# Editing a minibinder against an ACT domain-containing protein

The target was an ACT domain-containing protein from Phycisphaerae.

Target sequence: MAEWTSVSEFTVSLPDTPGQLASFAARLRKGDIQLKMLEVRSMDMPHSRLTCIPENAEELRMFLRSSDLHYVEREAALLIDDAGHGSFTKTLEEIAAAGINLQTLRGVRLDDGVGYIIRPHECDRDEFNRSIAKA

Starting binder sequence: NVKILEAYRDPNGNYVATIRINGKIYKAFVSYDKGERDYDFEFKDESGKEVEFSEEEVEEVKKAFLDALQ

The structures and binding changes described here were all predicted by computation, and none was measured.

## 1. L69->V

The edit was L69->V, in the binder's helix, and its predicted effect was a looser hold on the target. Valine is shorter than leucine and generally less comfortable in a helix. However, neither this mutant nor the starting design could be placed reliably on the target, so no contact explained the loss. The starting design remained the parent, meaning the best design so far.

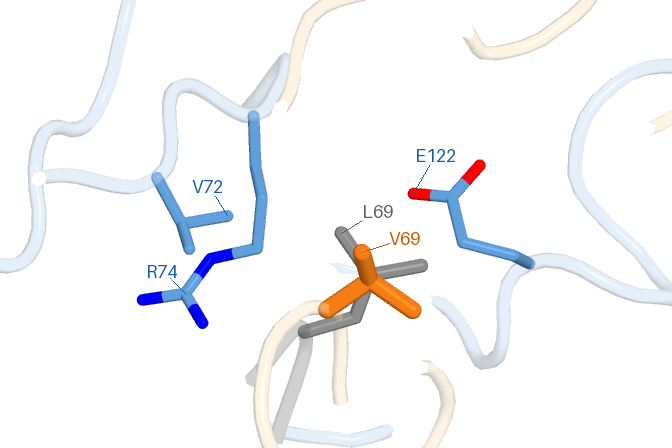
L69->V is shown with the old side chain in gray, the new one in orange, and target residues V72, R74 and E122 in blue. Each close-up shows one of several predicted models, with close polar atoms joined by dashes; the text follows the consensus of the predictions, so the two can differ.

## 2. R9->Y

The mutant R9->Y, in the binder's first strand, was predicted to have lower affinity than the parent. A flexible, positive side chain gave way to a bulky, neutral ring. The binding arrangement was uncertain with either residue, leaving the cause unclear, and the edit was dropped.

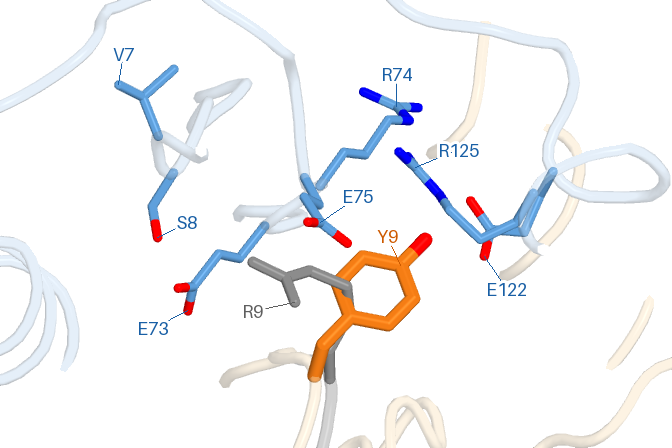
R9->Y is shown with target residues including E73, R74, E75, E122 and R125.

## 3. R9->V

With R9->V, the modelled complex seemed about as tightly bound as before. Valine suits a strand and carries no charge, but the binder still had no well-defined place on the target. Removing the positive charge was apparently not enough to help, and the parent kept R9.

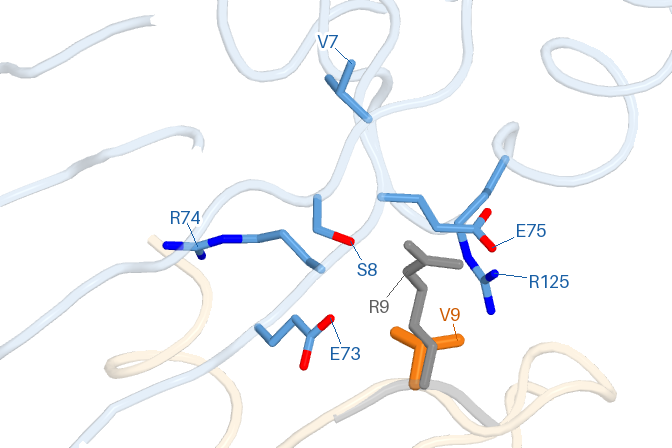
R9->V is shown with target residues including E73, R74, E75 and R125.

## 4. Q70->W

Once Q70->W was introduced at the binder's C-terminus, the predicted interaction weakened. A large aromatic side chain generally needs a surface to bury itself against, but neither version docked reliably enough to show whether that was the difficulty. Glutamine stayed.

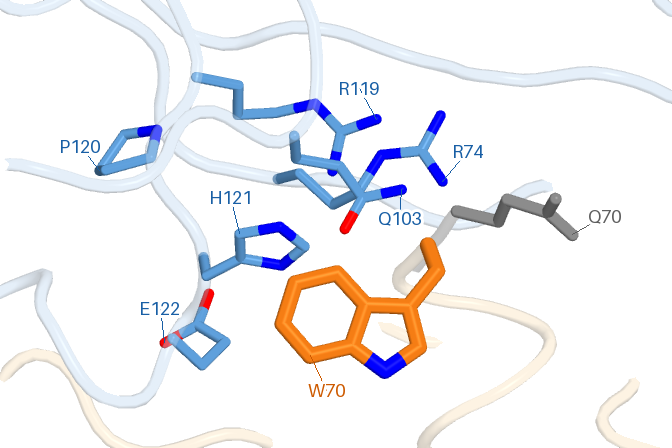
Q70->W is shown with target residues R74, Q103, R119, P120, H121 and E122.

## 5. A68->I

For A68->I, in the binder's helix, predicted binding deteriorated relative to the parent. Alanine favors helices more than the larger, beta-branched isoleucine does, which may have mattered, but there were no dependable contacts to check this against. The edit was discarded.

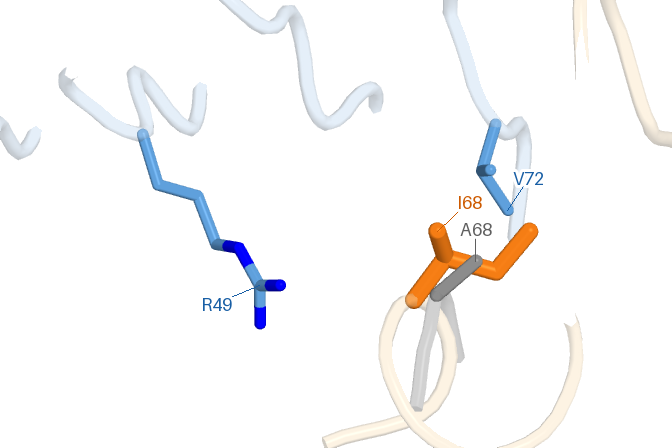
A68->I is shown with target residues R49 and V72.

## 6. A7->L

The edit was A7->L, in the binder's first strand, and the computed hold on the target became looser. Leucine added considerable hydrophobic bulk in place of a methyl group. With the binder's position unsettled both before and after, the loss could not be traced to any target residue. Alanine was retained.

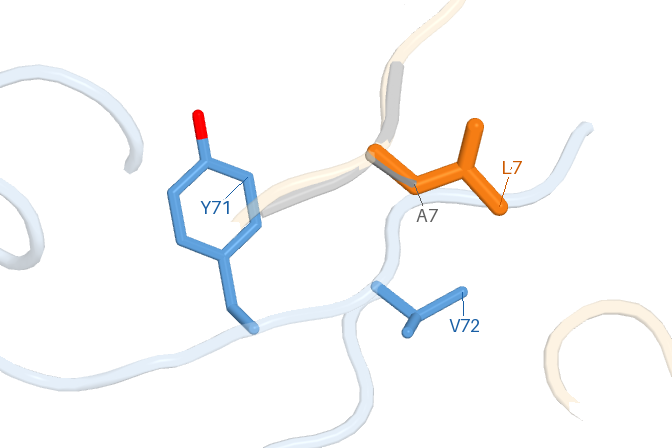
A7->L is shown with target residues Y71 and V72.

## 7. R37->F

The mutant R37->F, in the binder's fourth strand, came out of the prediction with lower affinity. It exchanged a charged side chain for a hydrophobic ring. Again neither complex was defined well enough to supply a reason, and the starting design remained the parent.

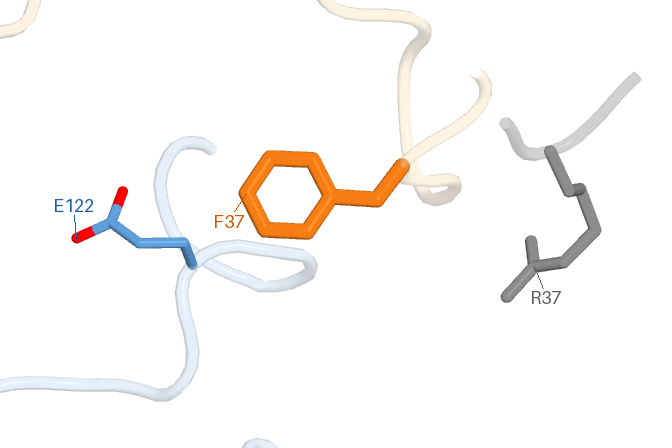
R37->F is shown with target residue E122, with the old binder laid onto the new pose.

## 8. R9->E

With R9->E, the modelled complex seemed far more tightly bound. The parent had lacked a reliable placement, whereas this mutant settled against a target strand. The backbone of binder E9 hydrogen-bonded to the backbone of target E73. E9 also rested against target R74, hydrogen-bonded to the backbone of target E75 and formed a salt bridge with target R125.

The charge reversal probably suited the two target arginines, enough to outweigh the nearby negative charge of target E122. Since valine had changed little and tyrosine had hurt, gaining an acidic group seemed to matter more than losing arginine. This mutant became the parent.

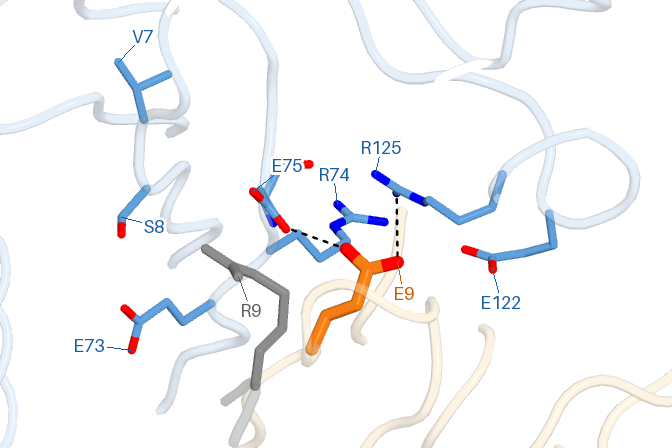
R9->E is shown with target residues including E73, R74, E75, E122 and R125.

## 9. V30->A

Once V30->A was introduced in the binder's third strand, the predicted interaction persisted essentially unaltered. Neither valine nor alanine made consistent contact with the target, which fitted the lack of effect. The edit was not carried forward.

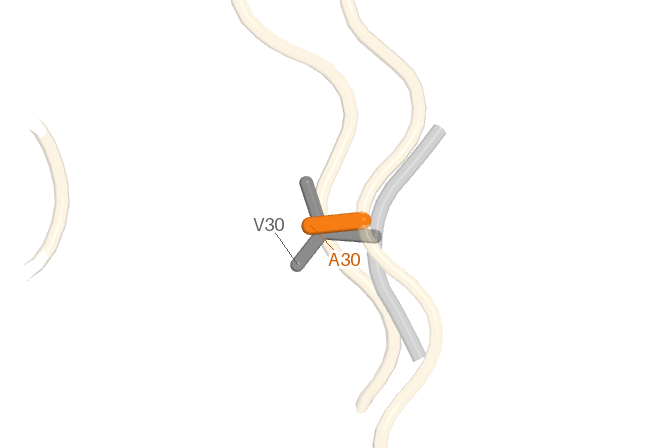
V30->A is shown with no target residue close enough to be drawn.

## 10. A7->L

For A7->L, now made alongside E9, predicted binding deteriorated sharply relative to the parent. Binder A7 had formed backbone hydrogen bonds with target Y71 and E73 while nestling against target V72. With leucine, the binder no longer had a reliable placement.

Strand pairing requires two backbones to approach closely, so a plausible reading was that leucine was too large for the space beside target V72. The same edit had also been unfavorable in the starting design. Alanine stayed.

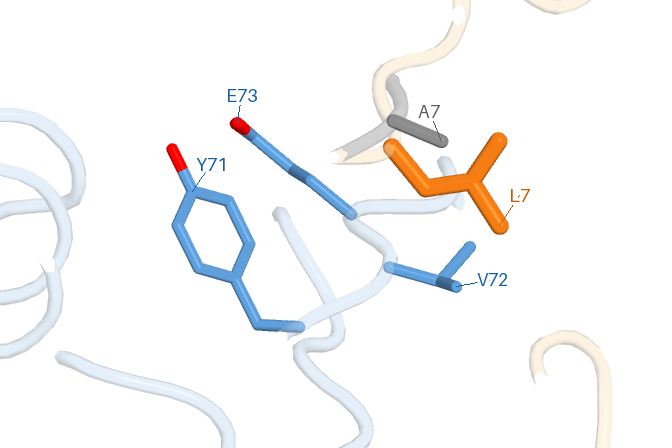
A7->L is shown with target residues Y71, V72 and E73, with the mutant laid onto the parent's pose.

## 11. Y8->K

The edit was Y8->K, in the binder's first strand, and its predicted effect was a tighter hold. Tyrosine had only grazed target E73, whereas lysine lay against it. A flexible, positive side chain probably suited this acidic neighbor better than a rigid ring did, although no salt bridge appeared. The mutant, carrying K8 and E9, became the parent.

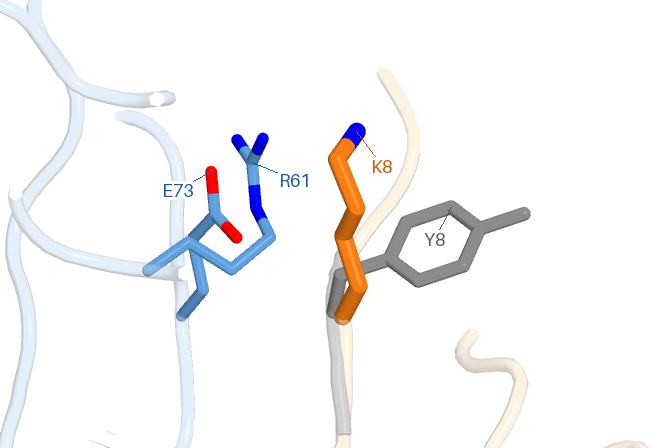
Y8->K is shown with target residues R61 and E73.

## 12. E9->R

The mutant E9->R, which restored the binder's original residue, was predicted to have far lower affinity. Glutamate had supplied the salt bridge to target R125 and contacts along target E73, R74 and E75. With arginine back, the whole binding arrangement became uncertain, plausibly because attraction to the target arginines had turned into repulsion. Binder K8 did not compensate, and E9 was kept.

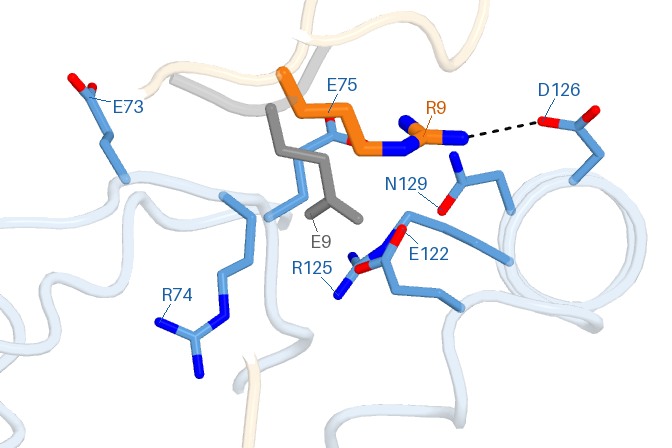
E9->R is shown with target residues including E73, R74, E75, E122 and R125.

## 13. K8->R

With K8->R, the modelled complex seemed about as tightly bound as the parent. Arginine lay against target E73 as lysine had and added a salt bridge to it, but it also brought its positive charge close to target R61. The attraction and repulsion may have roughly cancelled, so the new salt bridge brought no clear gain. The parent kept lysine.

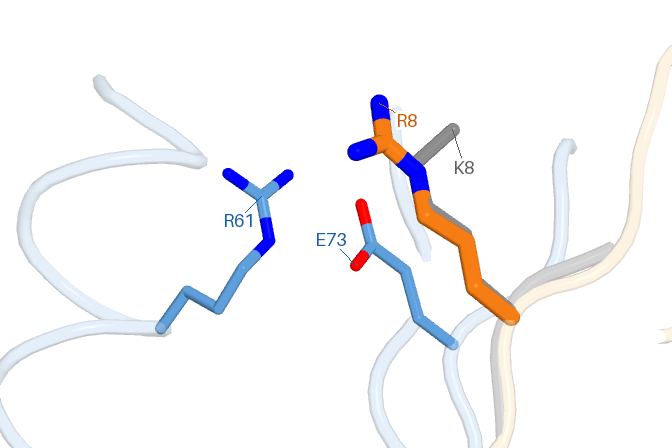
K8->R is shown with target residues R61 and E73.

## 14. A17->L

Once A17->L was introduced in the binder's second strand, the predicted interaction weakened. Neither residue touched the target consistently, but contacts shifted elsewhere. Binder E6 came to rest against target R65, while binder Y32 lost its contact with target E122 and binder L69 lost its contact with target V72.

The larger side chain may have disturbed the binder's own packing and thereby shifted its binding surface. The edit was dropped.

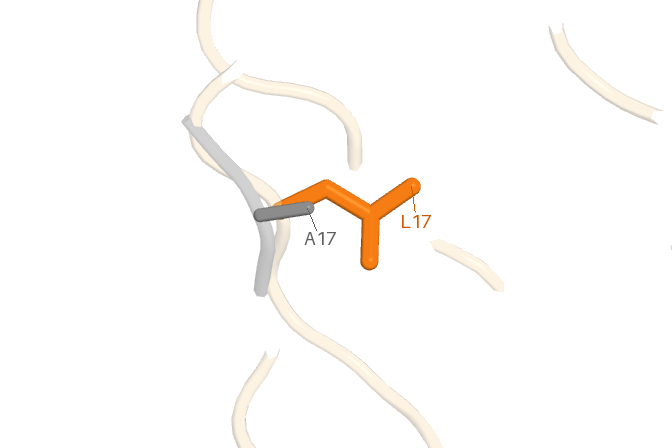
A17->L is shown with no target residue near enough to be drawn.

## 15. N12->H

For N12->H, in the loop after the binder's first strand, predicted binding improved relative to the parent. Asparagine had only brushed target E122 and R125, whereas histidine formed a hydrogen bond with target D126. Its ring may have placed a donor within better reach of that carboxylate.

Other contacts moved too. Binder Y15 gained close contact and a hydrogen bond with target E122, binder Y32 lost its contact with that residue, and binder K8 came near the like-charged target R61. The gain could therefore have come partly from the rearrangement around E122. H12 joined K8 and E9 in the new parent.

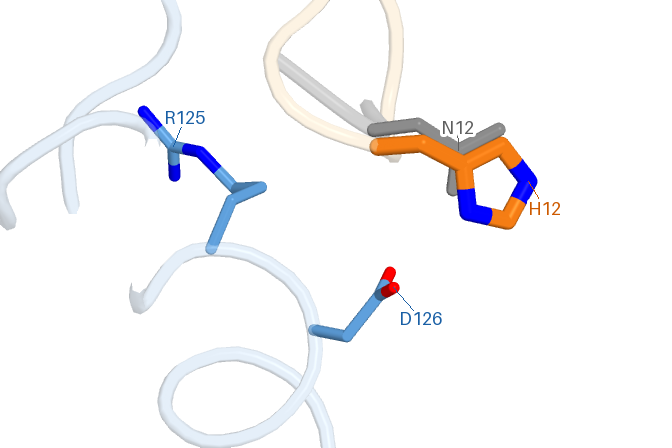
N12->H is shown with target residues R125 and D126.

## 16. E9->D

The edit was E9->D, and the predicted hold was neither clearly tighter nor looser. Aspartate preserved the backbone pairing with target E73, the contact with target R74 and the salt bridge to target R125. It also hydrogen-bonded to the backbone of target E75, which glutamate no longer did in this parent, and binder K8 was no longer close to target R61.

Those differences gave no clear advantage, suggesting that negative charge mattered more here than side-chain length. The parent kept E9.

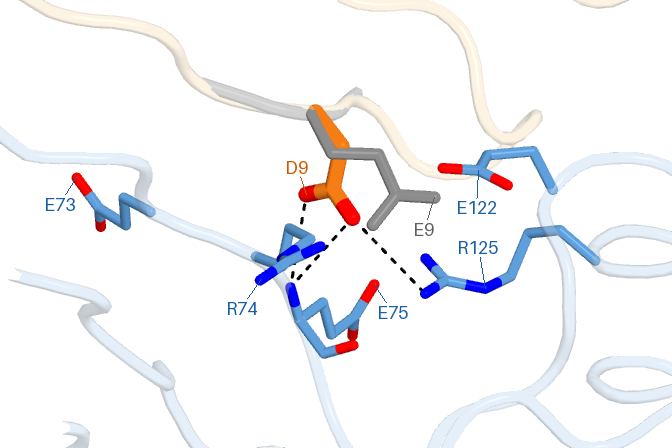
E9->D is shown with target residues E73, R74, E75, E122 and R125.

## 17. P11->Q

The mutant P11->Q, in the same binder loop as H12, was predicted to roughly preserve affinity. Both proline and glutamine hydrogen-bonded to target N129 through their backbone, which probably explained why the side chain made little difference. Proline was retained.

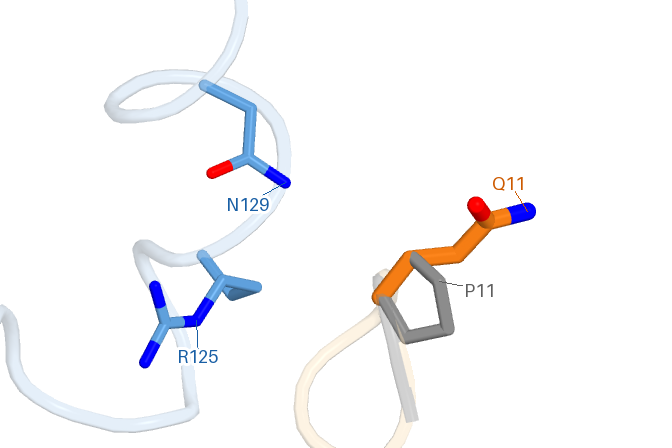
P11->Q is shown with target residues R125 and N129.

## The best design

The best design was mutant 15, which combined Y8->K, R9->E and N12->H. It was predicted to bind far better than the starting design, and its interface was modelled with confidence.

Final binder sequence: NVKILEAKEDPHGNYVATIRINGKIYKAFVSYDKGERDYDFEFKDESGKEVEFSEEEVEEVKKAFLDALQ

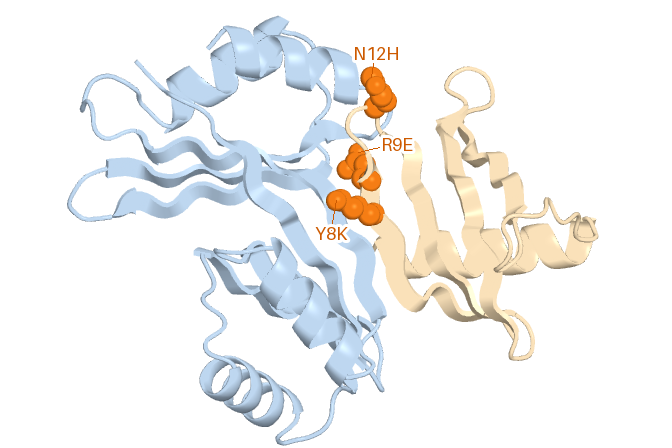
The whole final complex is shown with the target in pale blue, the binder in pale orange, and the side chains changed by Y8->K, R9->E and N12->H as orange spheres.

## What this target wants from a binder

The predictions favored a binder strand paired with the target strand around Y71 to E73, through the backbones of binder L5, A7 and E9. Position 9 needed an acidic side chain to meet target R125, and glutamate and aspartate served about equally. Position 7 favored the small alanine beside target V72. Position 8 favored a long, positive side chain against target E73, either lysine or arginine. In the following loop, histidine at position 12 was favored, with a hydrogen bond to target D126, while position 11 accepted proline or glutamine.

Other modelled contacts surrounded this strand, although their positions were never varied. Binder E6 and D67 formed salt bridges with target R65 and R49, respectively. Binder Y15 and Y39 hydrogen-bonded to target E122, and binder Y32 and K34 lay against target C123.

At the binder's C-terminus, L69 touched target V72, and the backbone of Q70 hydrogen-bonded to target R41 and R49. The edits A68->I, L69->V and Q70->W were unfavorable, as was R37->F, but all were tried before the binder had a reliable placement, so they said less about the final interface.

Above all, the predictions favored avoiding arginine in place of the acid at binder position 9 and leucine's bulk at position 7. They also disfavored tyrosine at positions 8 and 9, and leucine at position 17, which lowered predicted binding without any consistent target contact of its own.